Side-chain choices for a nanobody against a (2Fe-2S)-binding protein

The target, a (2Fe-2S)-binding protein from Pseudomonadota: MPDIRFIHPDGREDGFEAPDGVSLMQAATGFGVDGIIAECGGSAICATCHVYVEPRWVDRLPPPDDNEQALLDNTAAERRPTSRLSCQIRLGPELQGLTVHVPERQT

The starting nanobody: EVQLVESGGGLVQPGRSLTLSCAASGSTFDIYTMGWYRQAPGKQRELVAAIFLEATRYADSVKGRFTISRDNAKNSIYLQMNSLRPEDTALYYCARTDNVYGMRLYWGQGTQVTVSS

In silico complex, binder last:
């Protein structure tokens, strides 16, 4: 169960252990992290689960596929090189200490 | 349709303990996040504890005092509340997050916990 950390725009942090094999979005919404809407429930048809992955973690994730990249062009907050959809990040032991930043808005 | 029924609330003195129970209806209970939220008068509803598979999360204000548990055979979750303080006074809600099919949050009716001398 990796330890996961969300850093909010105001500097507040949400940290918890998450189950292996679930998405980052599922862990965030299940444990009450504000600022992740996930309007489509992780079906990869919306961009409301946007996060900025901390730079040291970016290369440890599988790169976004074409569908995720298209959705990232439609996020409410600015797309950055570190932008990912949290529903597309599967959690496992290799992501122990994964840290992401919550965008200032999702709509 | 999901029905969540809370029980176990009451009036207790500071330092005492209570156990809240929540019975859930419906199938596939074990794949959803279940949790306890609370709302004190004039405050926003806040997460107290959640359980998702084997993982748990607690609000900082209750860590070490409260324990969430789940019994899948009974489709129930529990909140053991020890060392209760007046600040724990609130209406406590059982909740289920449907984080598979649209992130819906289903609520029970709530059970009142009052901690006072």
């Amino acid at each position: 169960m990796p330890d996961i950390r969300f850093i909010h725009p105001d500097g507040r942090e949400d940290g918890f252990e998450a189950p292996d094999g679930v998405s980052l979005m599922q862990a965030a919404t299940g444990f009450g992290v504000d600022g992740i809407i996930a309007e489509c429930g992780g079906s990869a048809i919306c961009a409301t689960c946007h996060v900025y992955v901390e730079p040291r973690w970016v290369d440890r994730l599988p790169p976004p596929d074409d569908n995720e990249q298209a959705l990232l062009d439609n996020t409410a907050a600015e797309r950055r090189p570190t932008s990912r959809l949290s529903c597309q990040i599967r959690l496992g032991p290799e992501l122990q200490g994964l840290t992401v930043h919550v965008p200032e808005r999702q709509t | 349709e999901v029905q969540l029924v809370e029980s176990g609330g009451g009036l207790v003195q500071p330092g005492r303990s209570l156990t809240l129970s929540c019975a859930a209806s419906g199938s596939t209970f074990d794949i959803y996040t279940m949790g306890w939220y609370r709302q004190a008068p004039g405050k926003q509803r806040e997460l107290v504890a959640a359980i998702f598979l084997e993982a748990t999360r607690y609000a900082d204000s209750v860590k070490g005092r409260f324990t969430i548990s789940r019994d899948n055979a009974k489709n129930s979750i529990y909140l053991q509340m020890n060392s209760l303080r007046p600040e724990d006074t609130a209406l406590y809600y059982c909740a289920r997050t449907d984080n598979v099919y649209g992130m819906r949050l289903y609520w029970g009716q709530g059970t009142q916990v009052t901690v006072s001398s």

The site centres on a target helix carrying Gln26, Thr29, Gly30 and Phe31. The binder's CDR2 surrounds Phe31 and reaches the loop at Pro19 and the strand at Asp14. CDR1 touches Gly30, while CDR3 meets the helix and the loop at Ala38. Numbering is sequential along each chain and follows no antibody scheme.

Every structure and binding effect here is a computational prediction, not a measurement. Each variant adds one binder mutation to the reference, meaning the best design so far.

Met103Ile changes a CDR3 methionine that lies against target Ala38 and Gly41. Predicted affinity is higher, and this variant becomes the reference. The isoleucine keeps Ala38 and trades Gly41 for Thr29, which also gains a hydrogen bond from binder Asn99. A shorter, branched hydrophobe may seat the loop better against the helix.

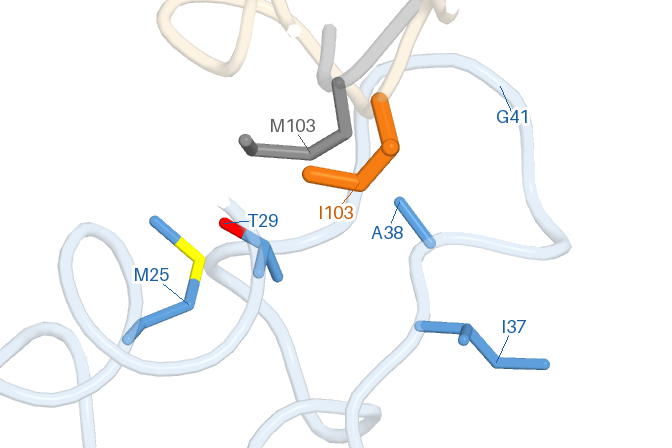
Met103Ile near target Thr29, Ala38 and Gly41, with the old side chain gray, the new one orange and the target residues blue. Here and below, any dashes link polar atoms that lie close in one sampled model; the text follows the consensus of the predictions, so the two can differ.

Thr33Arg replaces a CDR1 threonine that touches target Gly30 and Phe31 in the reference. The variant is predicted to bind far worse and is dropped. No reliable pose emerges, probably because a long, charged side chain has no room so close to the helix.

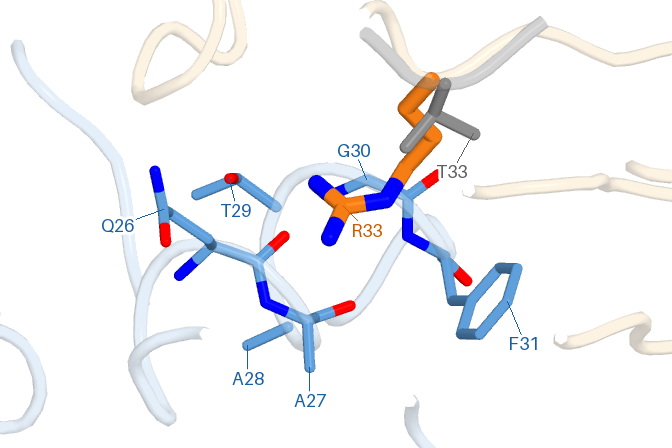
Thr33Arg laid onto the reference pose, near target Gly30 and Phe31.

Arg57Asn alters a CDR2 arginine that rests against target Asp14, Phe16 and Phe31, forming a salt bridge with Asp14 and a hydrogen bond to the Phe31 backbone. The modelled interface deteriorates sharply, so arginine stays. The binder cannot be placed with confidence, and neutral, short asparagine presumably cannot link the strand to the helix.

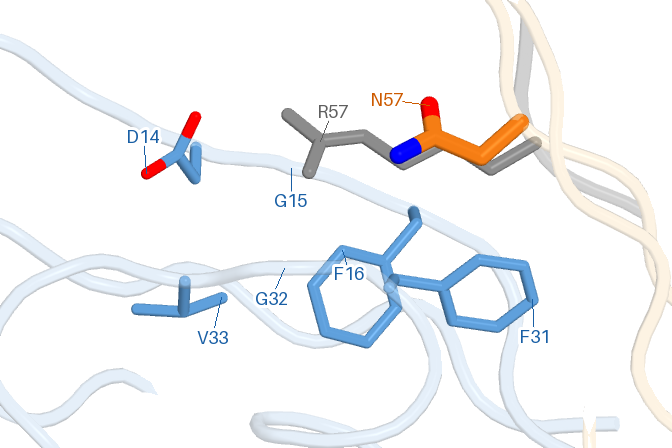
Arg57Asn beside target Asp14, Phe16 and Phe31.

Thr97Ser removes a methyl group from a CDR3 residue in contact with target Gly30. Predicted affinity is much lower, and threonine is retained. The docking becomes uncertain, a larger effect than this modest contact explains.

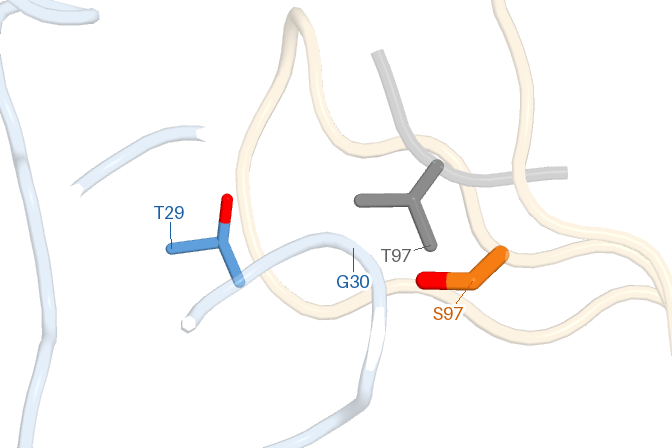
Thr97Ser beside target Thr29 and Gly30.

Arg57His puts an imidazole ring in place of the arginine paired with target Asp14. This is predicted to impair binding severely and is not kept. There is no dependable pose, but histidine is shorter and mostly uncharged, so it likely gives up the salt bridge.

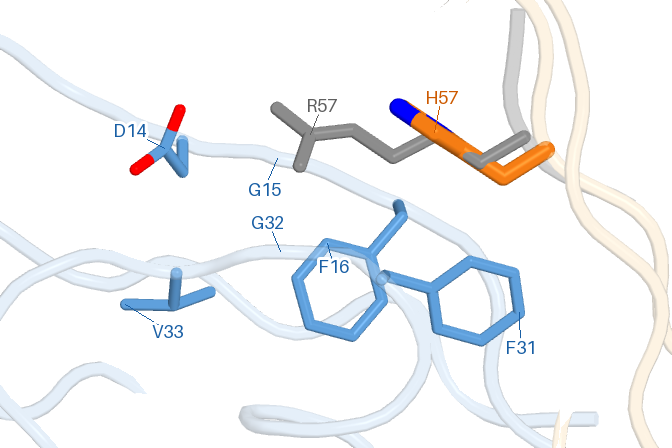
Arg57His with target Asp14, Phe16 and Phe31.

Arg57Tyr sets a large aromatic where arginine meets target Asp14, Phe16 and Phe31. The variant is predicted to bind far worse, leaving the reference unchanged. Its placement is unresolved, which suggests that a ring beside the phenylalanines cannot make up for arginine's polar bonds.

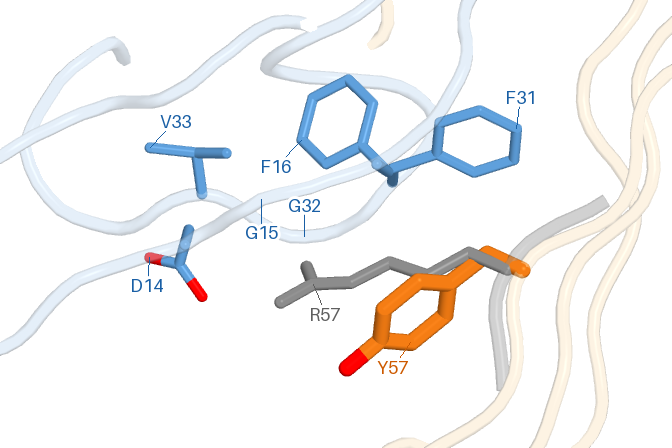
Arg57Tyr laid onto the reference pose, near target Asp14, Phe16 and Phe31.

Phe52Lys exchanges the CDR2 ring nestled among target Pro19, Val22, Gln26 and Phe31. Predicted affinity falls steeply, and phenylalanine remains. No convincing complex results, plausibly because burying a charge in this largely nonpolar patch is costly.

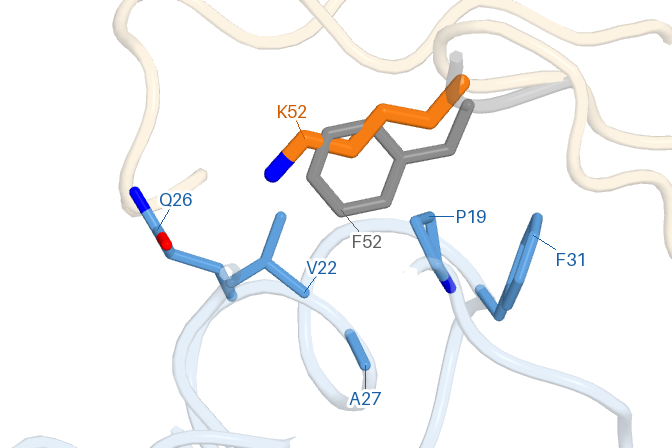
Phe52Lys laid onto the reference pose, among target Pro19, Val22, Gln26 and Phe31.

Arg57Lys keeps the positive charge of the residue linking target Asp14 to the Phe31 backbone. The modelled interface deteriorates greatly, and the mutation is discarded. With even lysine giving no trustworthy pose, charge alone seems insufficient. The site probably needs the reach and flat, hydrogen-bonding guanidinium group of arginine.

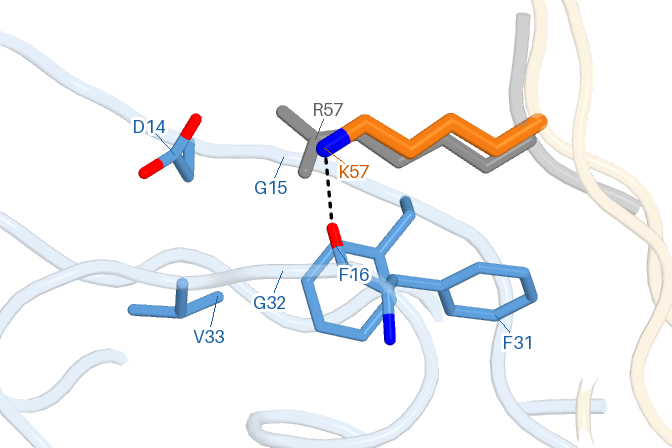
Arg57Lys next to target Asp14, Phe16 and Phe31.

Thr97His introduces a ring where threonine touches target Gly30. It is predicted to impair binding badly and is not carried forward. The bound arrangement is uncertain, though a rigid ring may fit poorly beside the helix.

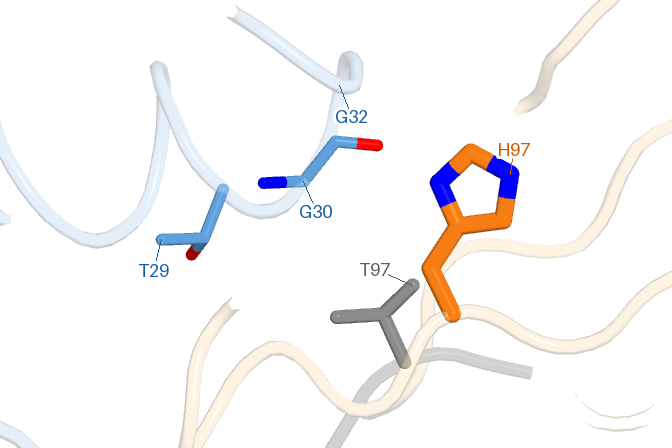
Thr97His near target Thr29, Gly30 and Gly32.

Phe52Trp enlarges the aromatic that contacts target Pro19, Val22, Gln26 and Phe31. Predicted affinity is far lower, so the reference stands. The variant finds no clear pose, suggesting that this pocket selects for size and shape as well as hydrophobicity.

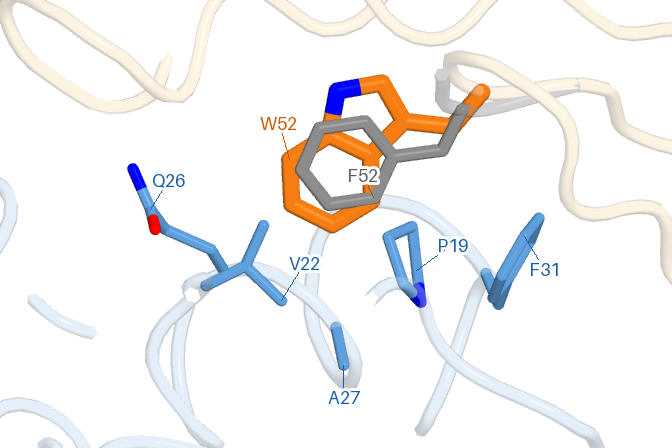
Phe52Trp among target Pro19, Val22, Gln26 and Phe31.

Thr33Ala trims the CDR1 side chain facing target Gly30 and Phe31. The modelled interface improves, and Ala33 joins Ile103 in the reference. Alanine touches only Gly30. Taken with the arginine result, this points to a tight spot where less bulk lets the helix settle.

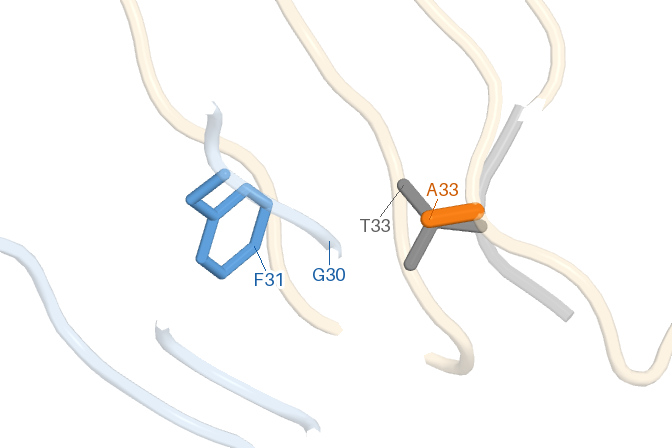
Thr33Ala facing target Gly30 and Phe31.

Phe52Ser removes the ring that now contacts target Ala27 along with Pro19, Val22, Gln26 and Phe31. This variant is predicted to bind much worse and is set aside. It has no reliable placement, and a small polar residue would presumably leave the pocket unfilled.

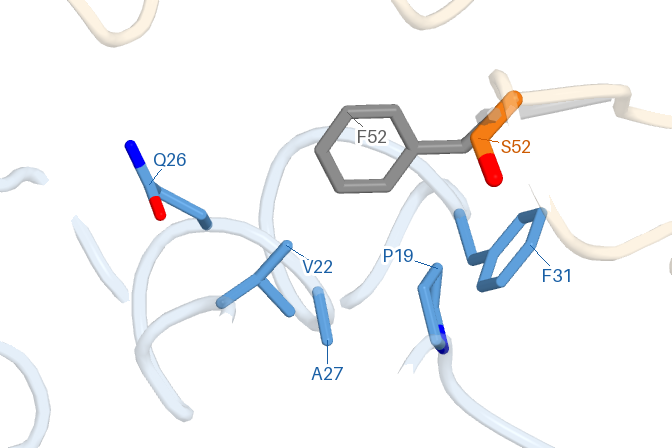
Phe52Ser laid onto the reference pose, among target Pro19, Val22, Ala27 and Phe31.

Ala50Asp places an acid at a CDR2 position lying against target Phe31. Predicted affinity drops a long way, so alanine is kept. The complex is poorly defined, likely because a carboxylate pressed against that ring would lose water without gaining a partner.

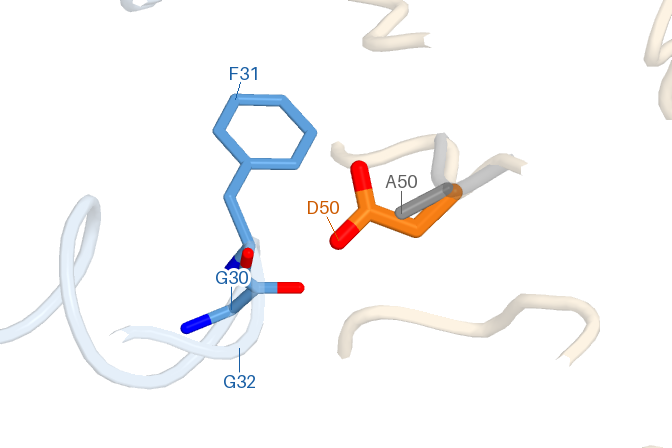
Ala50Asp laid onto the reference pose, beside target Gly30, Phe31 and Gly32.

Thr97Gln lengthens a side chain that now touches both target Thr29 and Gly30. Predicted affinity is about the same, and the reference keeps threonine. Glutamine hydrogen-bonds to Thr29, and binder Ile103 picks up target Met25, perhaps offsetting the lost packing. The contacts do not settle why glutamine is tolerated when serine and histidine are not, and those variants also lack Ala33.

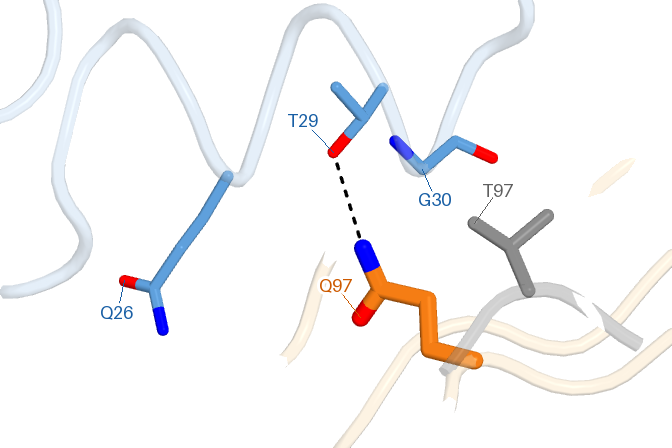
Thr97Gln near target Gln26, Thr29 and Gly30.

Asn99Tyr swaps a CDR3 asparagine that hydrogen-bonds to the backbone of target Gln26. The mutation is predicted to improve binding and enters the reference. Tyrosine keeps a bond to that backbone, lies against Gln26, and hydrogen-bonds to Thr29 and the Gly30 backbone. Binder Ile103 gains target Met25, while binder Thr97 loses touch with Thr29 and Gly30. The ring and hydroxyl together appear to engage the helix well enough to outweigh that loss.

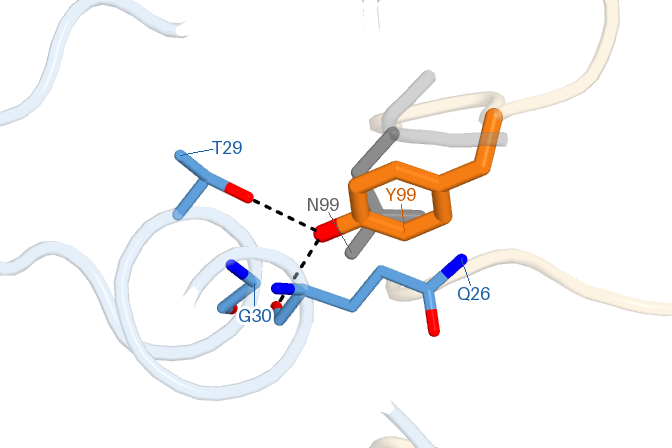
Asn99Tyr against target Gln26, Thr29 and Gly30.

Gly102Leu adds a side chain to a CDR3 glycine that only grazes target Cys40 and Gly41. Predicted binding is essentially unchanged, and glycine stays. Leucine rests on Cys40 and binder Ile103 gains target Gly41, but such peripheral packing may be too exposed to count for much.

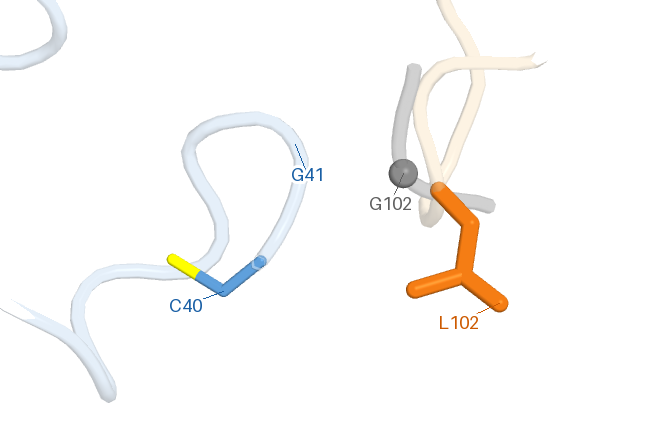
Gly102Leu beside target Cys40 and Gly41.

Glu54Tyr replaces a CDR2 glutamate that touches target Met1 and Pro19. The variant is predicted to bind worse and is not adopted. Tyrosine keeps those contacts and adds a hydrogen bond to the backbone of target Asp20, so the contacts do not explain the decline.

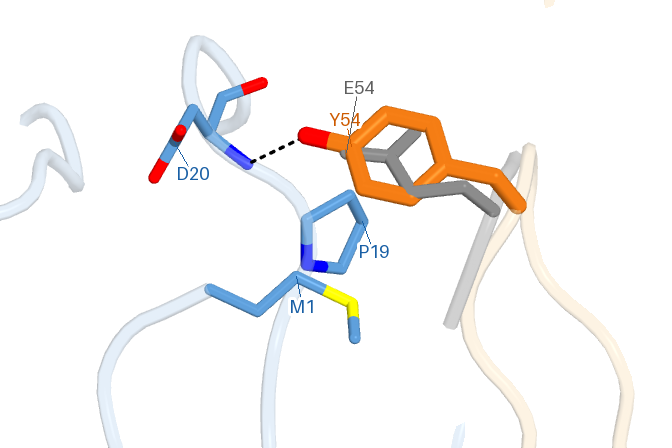
Glu54Tyr near target Met1, Pro19 and Asp20.

The best design overall carries Thr33Ala, Asn99Tyr and Met103Ile. It is predicted to bind far better than the start, and its interface is modelled with confidence.

Its sequence: EVQLVESGGGLVQPGRSLTLSCAASGSTFDIYAMGWYRQAPGKQRELVAAIFLEATRYADSVKGRFTISRDNAKNSIYLQMNSLRPEDTALYYCARTDYVYGIRLYWGQGTQVTVSS

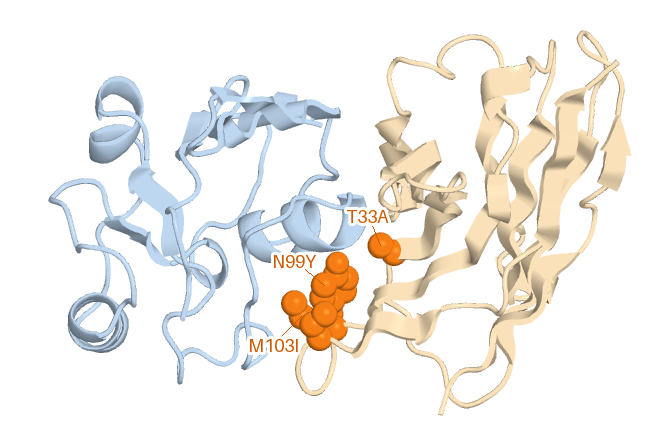
The whole final complex, with the target pale blue, the binder pale orange and the side chains from Thr33Ala, Asn99Tyr and Met103Ile as orange spheres.

For this target, the predictions favor a binder anchored by CDR2. Phe52 fills the pocket between target Pro19 and the helix, and Arg57 links target Asp14 to the Phe31 backbone. Every replacement tried at these positions, even a conservative one, greatly lowers predicted affinity. Close to target Gly30 and Phe31, small neutral side chains are preferred, with alanine at binder positions 33 and 50. In CDR3, the favored residues are a tyrosine at 99, which both packs and hydrogen-bonds along the helix, and a branched hydrophobe at 103, against target Met25, Thr29 and Ala38.

The predictions argue against charge at binder positions 33, 50 and 52, serine or histidine at 97, and tyrosine at 54. Extra contacts at the rim, as with leucine at 102, do not by themselves raise predicted affinity.